Stepwise Mutation of a Nanobody Against an Archaeal EVE Domain Protein

The target was an EVE domain-containing protein from an unclassified member of Candidatus Bathyarchaeota. Its binding site combined a patch of β-strands, an adjacent helix near the C-terminus and a stretch near the N-terminus. The binder was a 113-residue nanobody (VHH). All structures and binding outcomes described here were computed rather than measured.

Target sequence: MKEGEFSPMGYILRISRDEWVKQVFDLKKYYVGVRRRWEPGLTIFFARKAEKGDSFLGFGLIENVQGLEELSEEERSECEKWGWKHALNFKNVLKFEPPLPIKETLIKEVGLRGSRLHGYRLTSEQVRSILSKAEKMCNFV

Starting nanobody: EVQLVESGGGVVQPGGSLRLSCVASRITDSVRFMAWYRQTPGNQRDWLATIFRNIMENYADSVKGRFTVSRDNAKNTVYLQMNSLRPEDTALYYCRDQFSPYWGQGTLVTVSS

In silico complex, binder last:
């Protein structure tokens, strides 16, 4: 099997504050500090600790990526404060209602928790597991 | 489990248009990401466009504004409408469930002046 036959991969990105949840799902934007080859077409699953355990909140596909020089001065200042290097813009994001516990998916078998999942690169099998479980347990809104 | 067959390729002049079709044994709105890719000799397959159900679609910068992905669930078919074609669009085109490990034979598009 040739390595050039794979599709774009997915990543997990964490959200730690309520205001950033709204920024993702209302404004369709995520500021990222971890270094990856961020590019259009990548699938991002958003994760956050909740009372019933660490959960996926939803997902989106990257529409475009902005470097710091392409951001407003206010945006750049905020990125410097938090150590972010890029803005990921999404055309649409879909929310899982209710959020999908990570332990229900193949991700539990990775053995990583909390912040260790931030920027985690998903295999195709892991993405299918997340989406399959979300279909059975959640509404996509 | 889903078998996909690409068609609609051919020879077209620069500036022309083609519509590619991807017929699936089953397309559902529940979970599936359907995507188009292309490949030139000696290179990896390049992602072009993705559609999730009829509600989410994204495009690579190289084709944005010129290509449109769509689907007709009644016909189990995904389309790629390609407009303003250029010689560099010459490639073998594939459709795929974005997370399936399987590739079809593809359909050849040649843009030649």
């Amino acid at each position: 099997m040739k390595e050039g036959e794979f599709s774009p991969m997915g990543y997990i990105l964490r959200i730690s504050r309520d205001e950033w949840v709204k920024q993702v799902f209302d404004l369709k934007k995520y500021y990222v500090g971890v270094r990856r080859r961020w590019e259009p077409g990548l699938t991002i699953f958003f994760a956050r600790k909740a009372e019933k355990g660490d959960s996926f909140l939803g997902f989106g596909l990257i529409e475009n990526v902005q470097g710091l020089e392409e951001l407003s001065e206010e945006e750049r200042s905020e990125c410097e404060k938090w150590g972010w290097k890029h803005a990921l813009n999404f055309k649409n994001v879909l929310k899982f209602e209710p959020p999908l516990p990570i332990k229900e998916t193949l991700i539990k078998e990775v053995g990583l928790r909390g912040s260790r999942l931030h920027g985690y690169r998903l295999t195709s099998e892991q993405v299918r597991s997340i989406l399959s479980k979300a279909e059975k347990m959640c509404n996509f809104v | 489990e889903v078998q996909l067959v690409e068609s609609g390729g051919g020879v077209v002049q620069p500036g022309g248009s083609l519509r590619l079709s991807c017929v699936a044994s089953r397309i559902t709105d529940s979970v599936r990401f359907m995507a188009w890719y292309r490949q030139t000799p000696g290179n990896q397959r390049d992602w072009l466009a993705t559609i999730f159900r009829n509600i989410m679609e994204n495009y690579a910068d190289s084709v944005k504004g010129r290509f449109t992905v769509s689907r007709d669930n009644a016909k189990n078919t995904v389309y790629l409408q390609m407009n303003s074609l250029r010689p560099e669009d010459t490639a073998l085109y594939y459709c795929r469930d974005q997370f399936s490990p399987y590739w079809g034979q593809g359909t050849l598009v040649t843009v030649s002046s």

Residues are numbered sequentially along each chain, not by an antibody numbering scheme. In the starting model, the binder's CDR2 loop lay over the target's strands, CDR1 and CDR3 reached the helix, and CDR3 and the framework met the N-terminal stretch. Each step mutated the working design, the best obtained so far, and was judged against it.

1. For the F33P variant, the interface with the target was predicted to bind worse. The binder's Phe33, in CDR1, had rested against target Phe59, Leu61 and Leu131, spanning strand and helix. With proline, no reliable complex emerged. Proline offers far less hydrophobic surface and restricts the backbone, and either could have been responsible. The mutation was discarded.

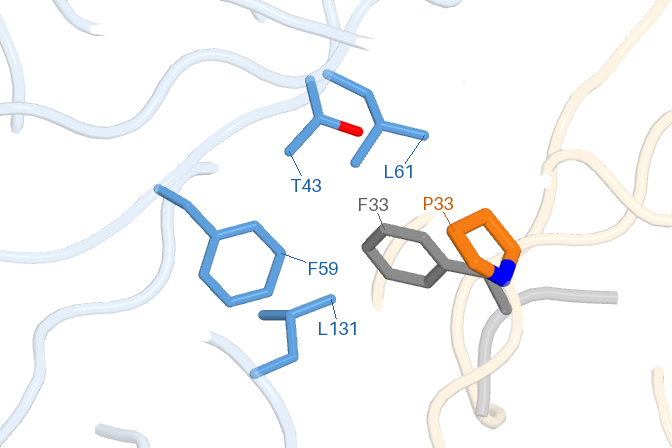
F33P beside target Thr43, Phe59, Leu61 and Leu131, with the old side chain in gray, the new one in orange and target residues in blue. In every panel, a dashed line is a polar contact in that particular model; a bond that most other predictions lack is treated as absent in the text.

2. Once S30T/N58M was introduced, the predicted interaction persisted almost unaltered. In CDR1, Ser30 had hydrogen-bonded to target Glu135, whereas threonine only grazed target Arg128. In CDR2, Asn58 had touched target Leu61 and bonded to the backbone of Ile62, whereas methionine lay along Leu61, Glu63 and Lys91. The binder's Val31 left the helix, while its Phe52 and Pro101 gained contacts. Gains and losses apparently cancelled, and the starting design was retained.

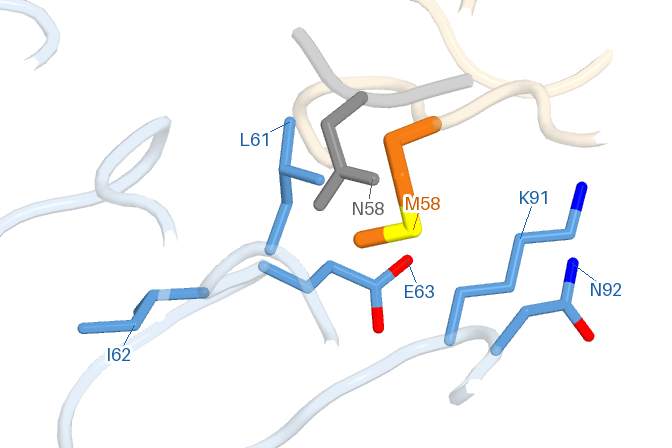
N58M with target Leu61, Ile62, Glu63, Lys91 and Asn92.

3. Carrying F52P/F99W, the binder was expected to attach less firmly. Phe52, in CDR2, had sat among target Phe59, Leu94 and Phe140. Phe99, in CDR3, had lain against target Ser124 and Val127, its backbone bonded to Arg128. The variant could not be placed with confidence. Proline may have left a hydrophobic gap, or tryptophan may have crowded the helix, but the two effects could not be separated. Neither mutation was kept.

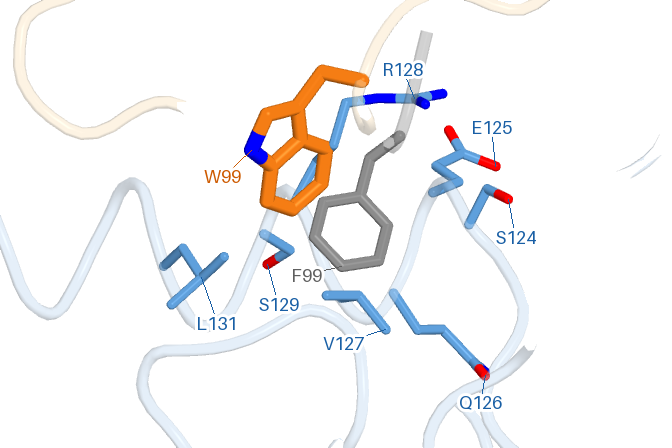
F99W, laid onto the earlier design's pose, with target Ser124, Val127, Arg128 and Leu131.

4. According to the structural model, M56S decreased binding to the target. The binder's Met56, in CDR2, had stretched across target Phe59, Leu61, Asn92 and Leu94, and the serine variant found no dependable binding mode. A short polar side chain probably could not cover this largely nonpolar surface. Methionine stayed.

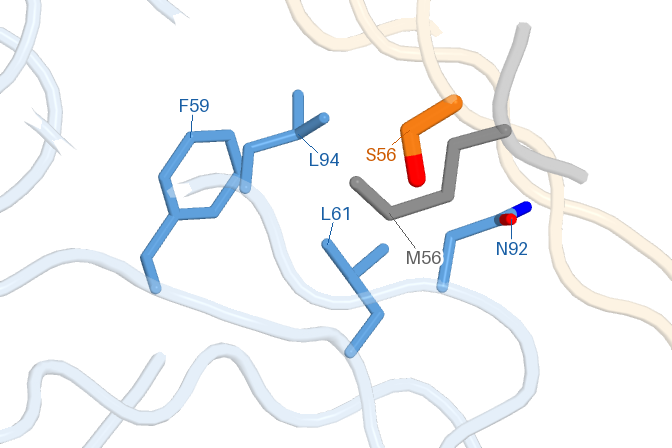
M56S with target Phe59, Leu61, Asn92 and Leu94.

5. Applied to this binder, F52L/S100W was predicted to be detrimental to binding. Leucine removed the ring that had met target Phe59, Leu94 and Phe140, while tryptophan added bulk at a CDR3 position that had only brushed target Arg128. The modelled complex became uncertain. Position 52 may have needed an aromatic ring, although the accompanying tryptophan left this unproven. The pair was set aside.

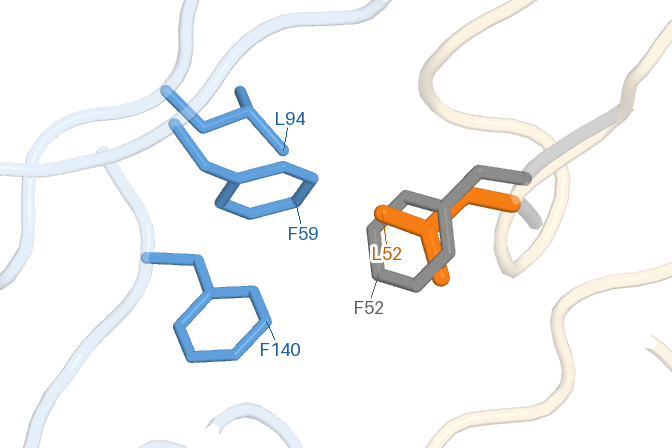
F52L with target Phe59, Leu94 and Phe140.

6. Modelled in the binder, N58K weakened binding to the target. Asparagine's contact with target Leu61 and its hydrogen bond to the Ile62 backbone gave way to an unreliable placement. Since the long but neutral methionine had been tolerated in step 2, alongside S30T, positive charge near target Lys91 was a more plausible cause than length. The working design was unchanged.

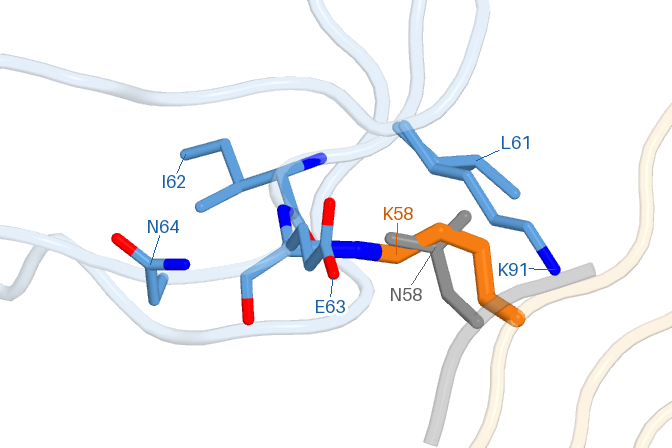
N58K with target Leu61, Ile62, Glu63, Asn64 and Lys91.

7. For the E57W variant, the interface was computed to bind worse. The binder's Glu57, in CDR2, had made only glancing contact with target Lys91, yet its replacement left no trustworthy complex. So slight a contact did not explain the result, although the loss of a negative charge near the lysine may have contributed. Glutamate was retained.

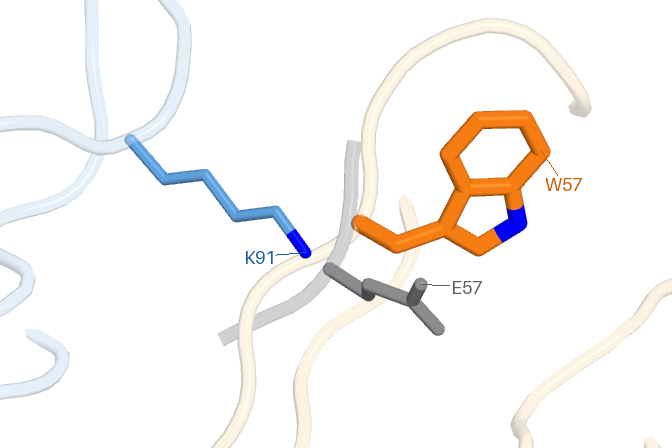
E57W with target Lys91.

8. Once M56Y/P101D was introduced, the predicted interaction strengthened greatly. Tyr56 covered target Gly60, Leu61, Asn92 and Leu94, much as methionine had covered the strands, but also hydrogen-bonded to the backbone of Leu61 and Asn92. In CDR3, Asp101 touched target Met9, where proline had made no lasting contact.

The binder also shifted on the target. Its Ser30 and Val31 lost their contacts with the helix, but its Asp29 formed a salt bridge with target Arg128, and its Arg32 formed a hydrogen bond to Ser132 and a salt bridge with Glu135. Tyrosine's combination of a broad ring and a hydroxyl plausibly suited a nonpolar surface with exposed backbone groups, but neither mutation was tested alone. The double mutant became the working design.

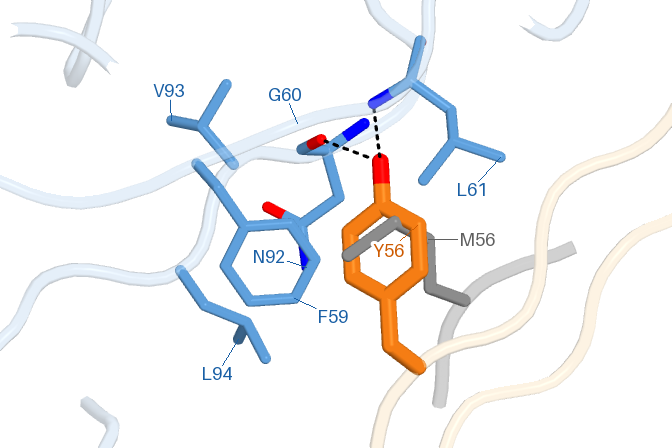
M56Y with target Phe59, Gly60, Leu61, Asn92, Val93 and Leu94.

9. Carrying I55T, the binder was expected to attach much less firmly. Ile55, in CDR2, had nestled against target Leu94 and Phe140, whereas threonine kept no stable contact. The binder's Asp29 and Asp101 also lost their links to target Arg128 and Met9. Threonine is β-branched like isoleucine but smaller and polar, so the position probably depended on hydrophobic reach. The mutation was rejected.

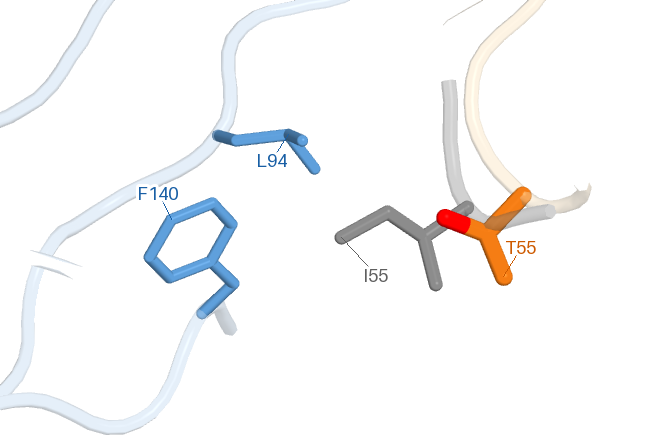
I55T with target Leu94 and Phe140.

10. According to the structural model, R96S sharply decreased binding. Arg96, in CDR3, had lain against target Met9, a contact that serine did not maintain. The binder shifted, and its Asp29, Arg32 and Phe33 lost contacts with target Arg128, Ser132 and Val127, respectively. New interactions, including a salt bridge from the binder's Asp97 to target Arg128, did not compensate. The long arginine side chain may have helped set the orientation of the whole nanobody, and it was kept.

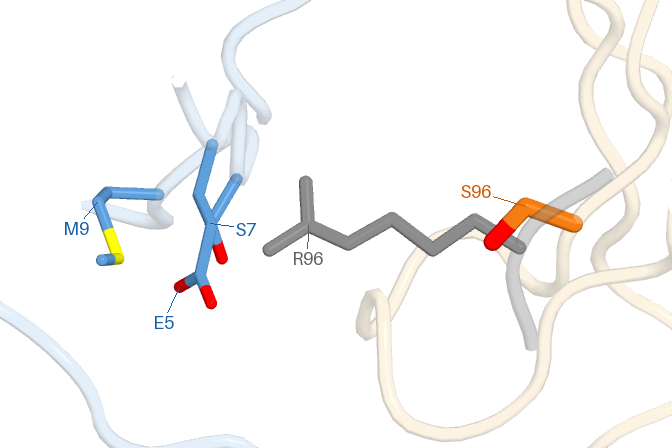
R96S with target Glu5, Ser7 and Met9.

11. Applied to the working design, F99L was predicted to be detrimental to binding. Phe99 now covered Val127, Arg128 and Leu131 on the target's helix. Leucine touched only Arg128, to which its backbone also hydrogen-bonded. Elsewhere, the binder's Asp29 lost its salt bridge and its Phe52 lost contact with target Glu135. Leucine was hydrophobic but apparently too small to span the patch, and it was not adopted.

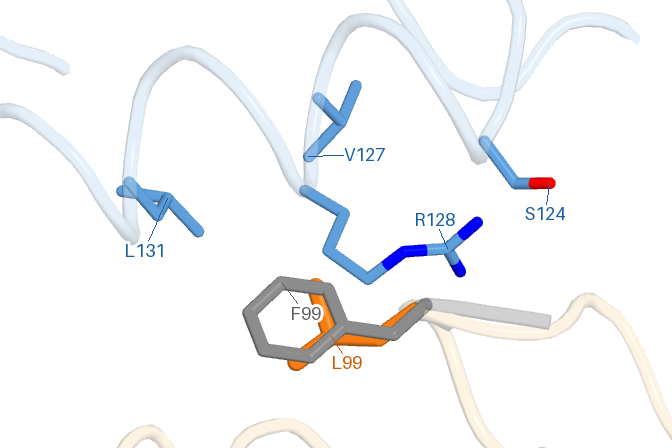
F99L with target Ser124, Val127, Arg128 and Leu131.

12. Modelled in the binder, I55L/Y59F weakened binding markedly. Both CDR2 mutations were conservative. One moved the branch point of the side chain facing target Leu94 and Phe140, and the other removed a hydroxyl from a residue that scarcely reached target Glu63. Nevertheless, no convincing complex remained. Position 55 may have required isoleucine's shape as well as its hydrophobicity, but Y59F could not be excluded as the cause. Both were dropped.

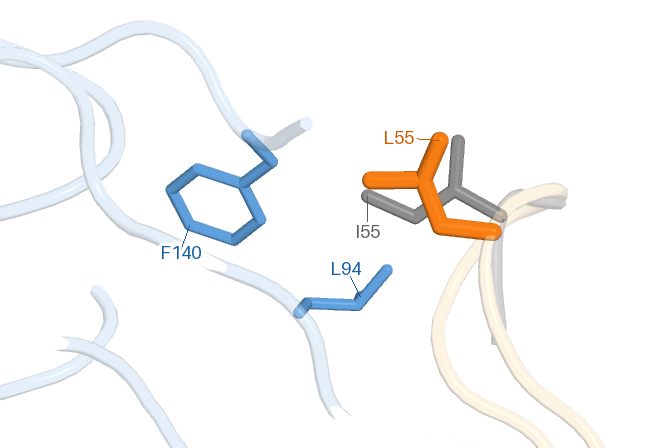
I55L with target Leu94 and Phe140.

13. For the F99Q variant, the interface was predicted to bind far worse. Glutamine put a flexible polar side chain where the ring had covered target Val127, Arg128 and Leu131, and the binder could no longer be positioned reliably. Together with the milder loss for leucine, this suggested that both size and nonpolar character mattered. Phe99 remained.

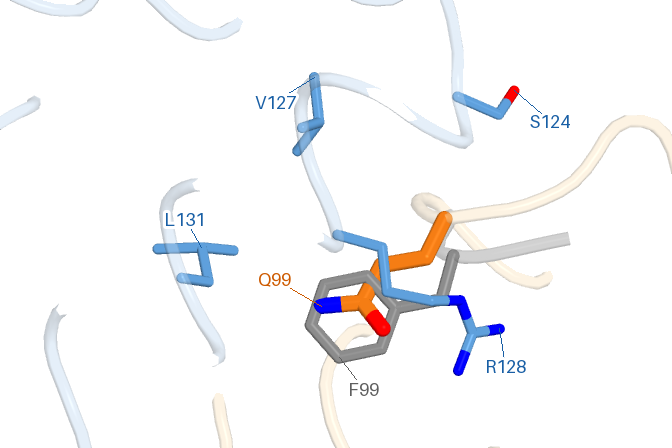
F99Q with target Ser124, Val127, Arg128 and Leu131.

14. Once D29Q/Q98L was introduced, the computed interaction weakened severely. Asp29, in CDR1, had paired with target Arg128, and Gln98, in CDR3, had touched target Met9. The variant gave no well-defined complex. Neutral glutamine cannot form a salt bridge, and leucine may have fitted poorly or altered the loop, but the share of each was unknown. Neither was carried forward.

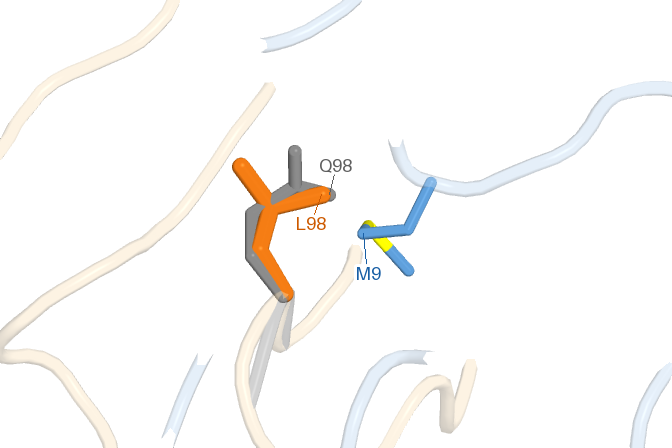
Q98L, laid onto the earlier design's pose, with target Met9.

15. Carrying F52Y, the binder was expected to attach more firmly. Phe52 had touched target Phe59, Leu131, Glu135 and Phe140. Tyrosine preserved the nonpolar contacts and hydrogen-bonded to Glu135. The binder's Arg53 gave up a salt bridge with that glutamate, although both it and Arg32 now rested against it. The hydroxyl probably helped by supplying a polar partner at the edge of the hydrophobic patch without sacrificing the ring. F52Y entered the working design.

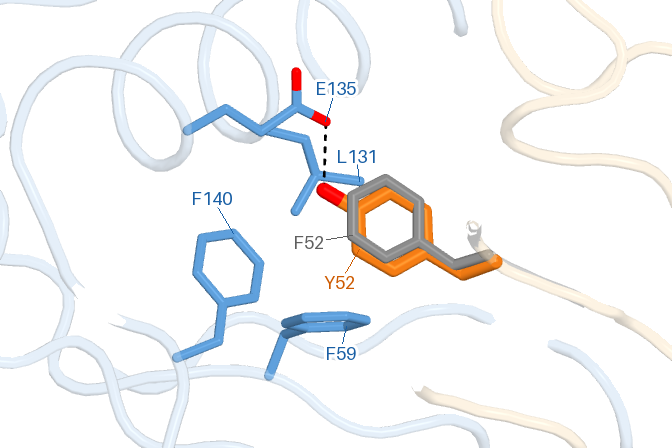
F52Y with target Phe59, Leu131, Glu135 and Phe140.

16. According to the structural model, N58A increased binding to the target. In the current orientation, Asn58 had hydrogen-bonded to the backbone of target Leu61 and touched Lys91. Alanine simply rested against Leu61, and the binder's Arg32 lost some close contact with target Glu135. These changes did not readily explain the gain. A small neutral residue may have fitted without the cost of burying an amide, consistent with the earlier tolerance of methionine but not lysine. The mutation was kept.

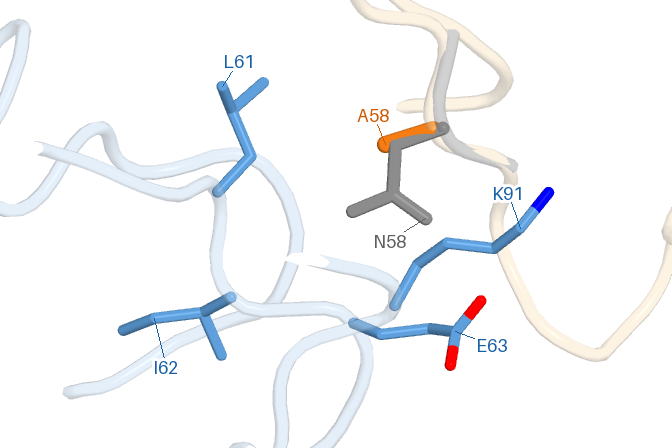
N58A with target Leu61, Ile62, Glu63 and Lys91.

17. Applied to the working design, Y52H/F99V was predicted to be strongly detrimental to binding. Histidine offered a smaller, more polar ring to target Phe59, Leu131 and Phe140, with less reach toward Glu135. Valine shortened the side chain covering target Val127, Arg128 and Leu131. No credible complex was obtained. The loss agreed with the earlier results at position 99, but could not be assigned to either mutation. Both were discarded.

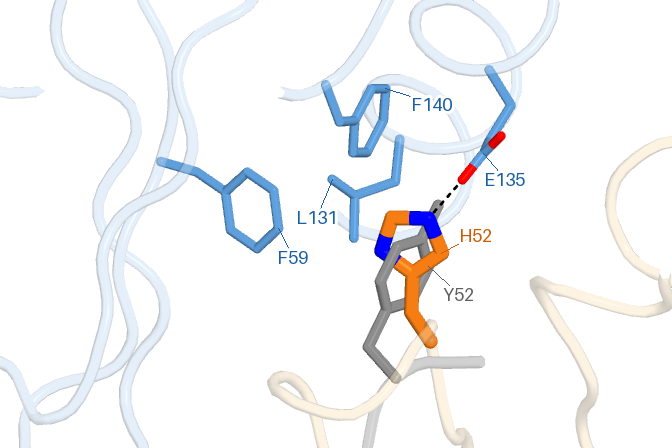
Y52H with target Phe59, Leu131, Glu135 and Phe140.

The best design was that of step 16, carrying F52Y/M56Y/N58A/P101D. Its interface was modelled with confidence, and it was predicted to bind far better than the starting nanobody.

Final nanobody: EVQLVESGGGVVQPGGSLRLSCVASRITDSVRFMAWYRQTPGNQRDWLATIYRNIYEAYADSVKGRFTVSRDNAKNTVYLQMNSLRPEDTALYYCRDQFSDYWGQGTLVTVSS

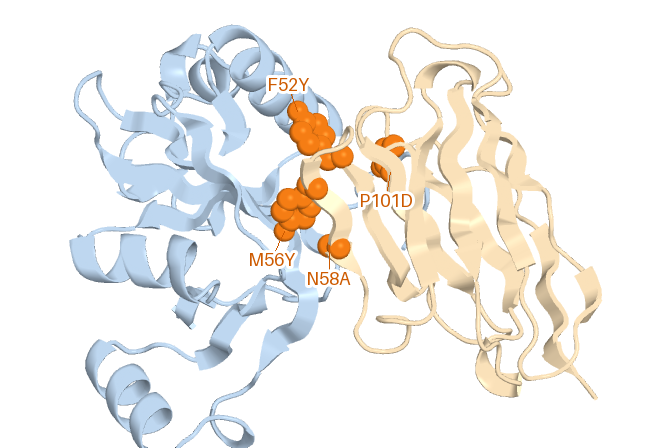
The whole final complex, with the target in pale blue, the binder in pale orange and the side chains that differ from the start as orange spheres.

The predictions favored a binder that covered the target's hydrophobic strand and helix surfaces with large side chains. The binder's Phe33 and Tyr52 bridged the two surfaces, Ile55 met target Leu94 and Phe140, Tyr56 lay across the strands, and Phe99 covered target Val127, Arg128 and Leu131. Tyrosine was favored where a ring could also form hydrogen bonds, to target Glu135 from position 52 and, with P101D present, to the strand backbone from position 56.

Around this core, the favored binder had Arg32 facing target Ser132 and Glu135, a small neutral residue at position 58, and Arg96, Gln98 and Asp101 against target Met9. The predictions argued against smaller or more polar replacements for Ile55 and Phe99, serine at positions 56 and 96, proline at 33, tryptophan at 57 and lysine at 58. Overall, they favored keeping the hydrophobic core fully covered and adding hydrogen bonds at its edges.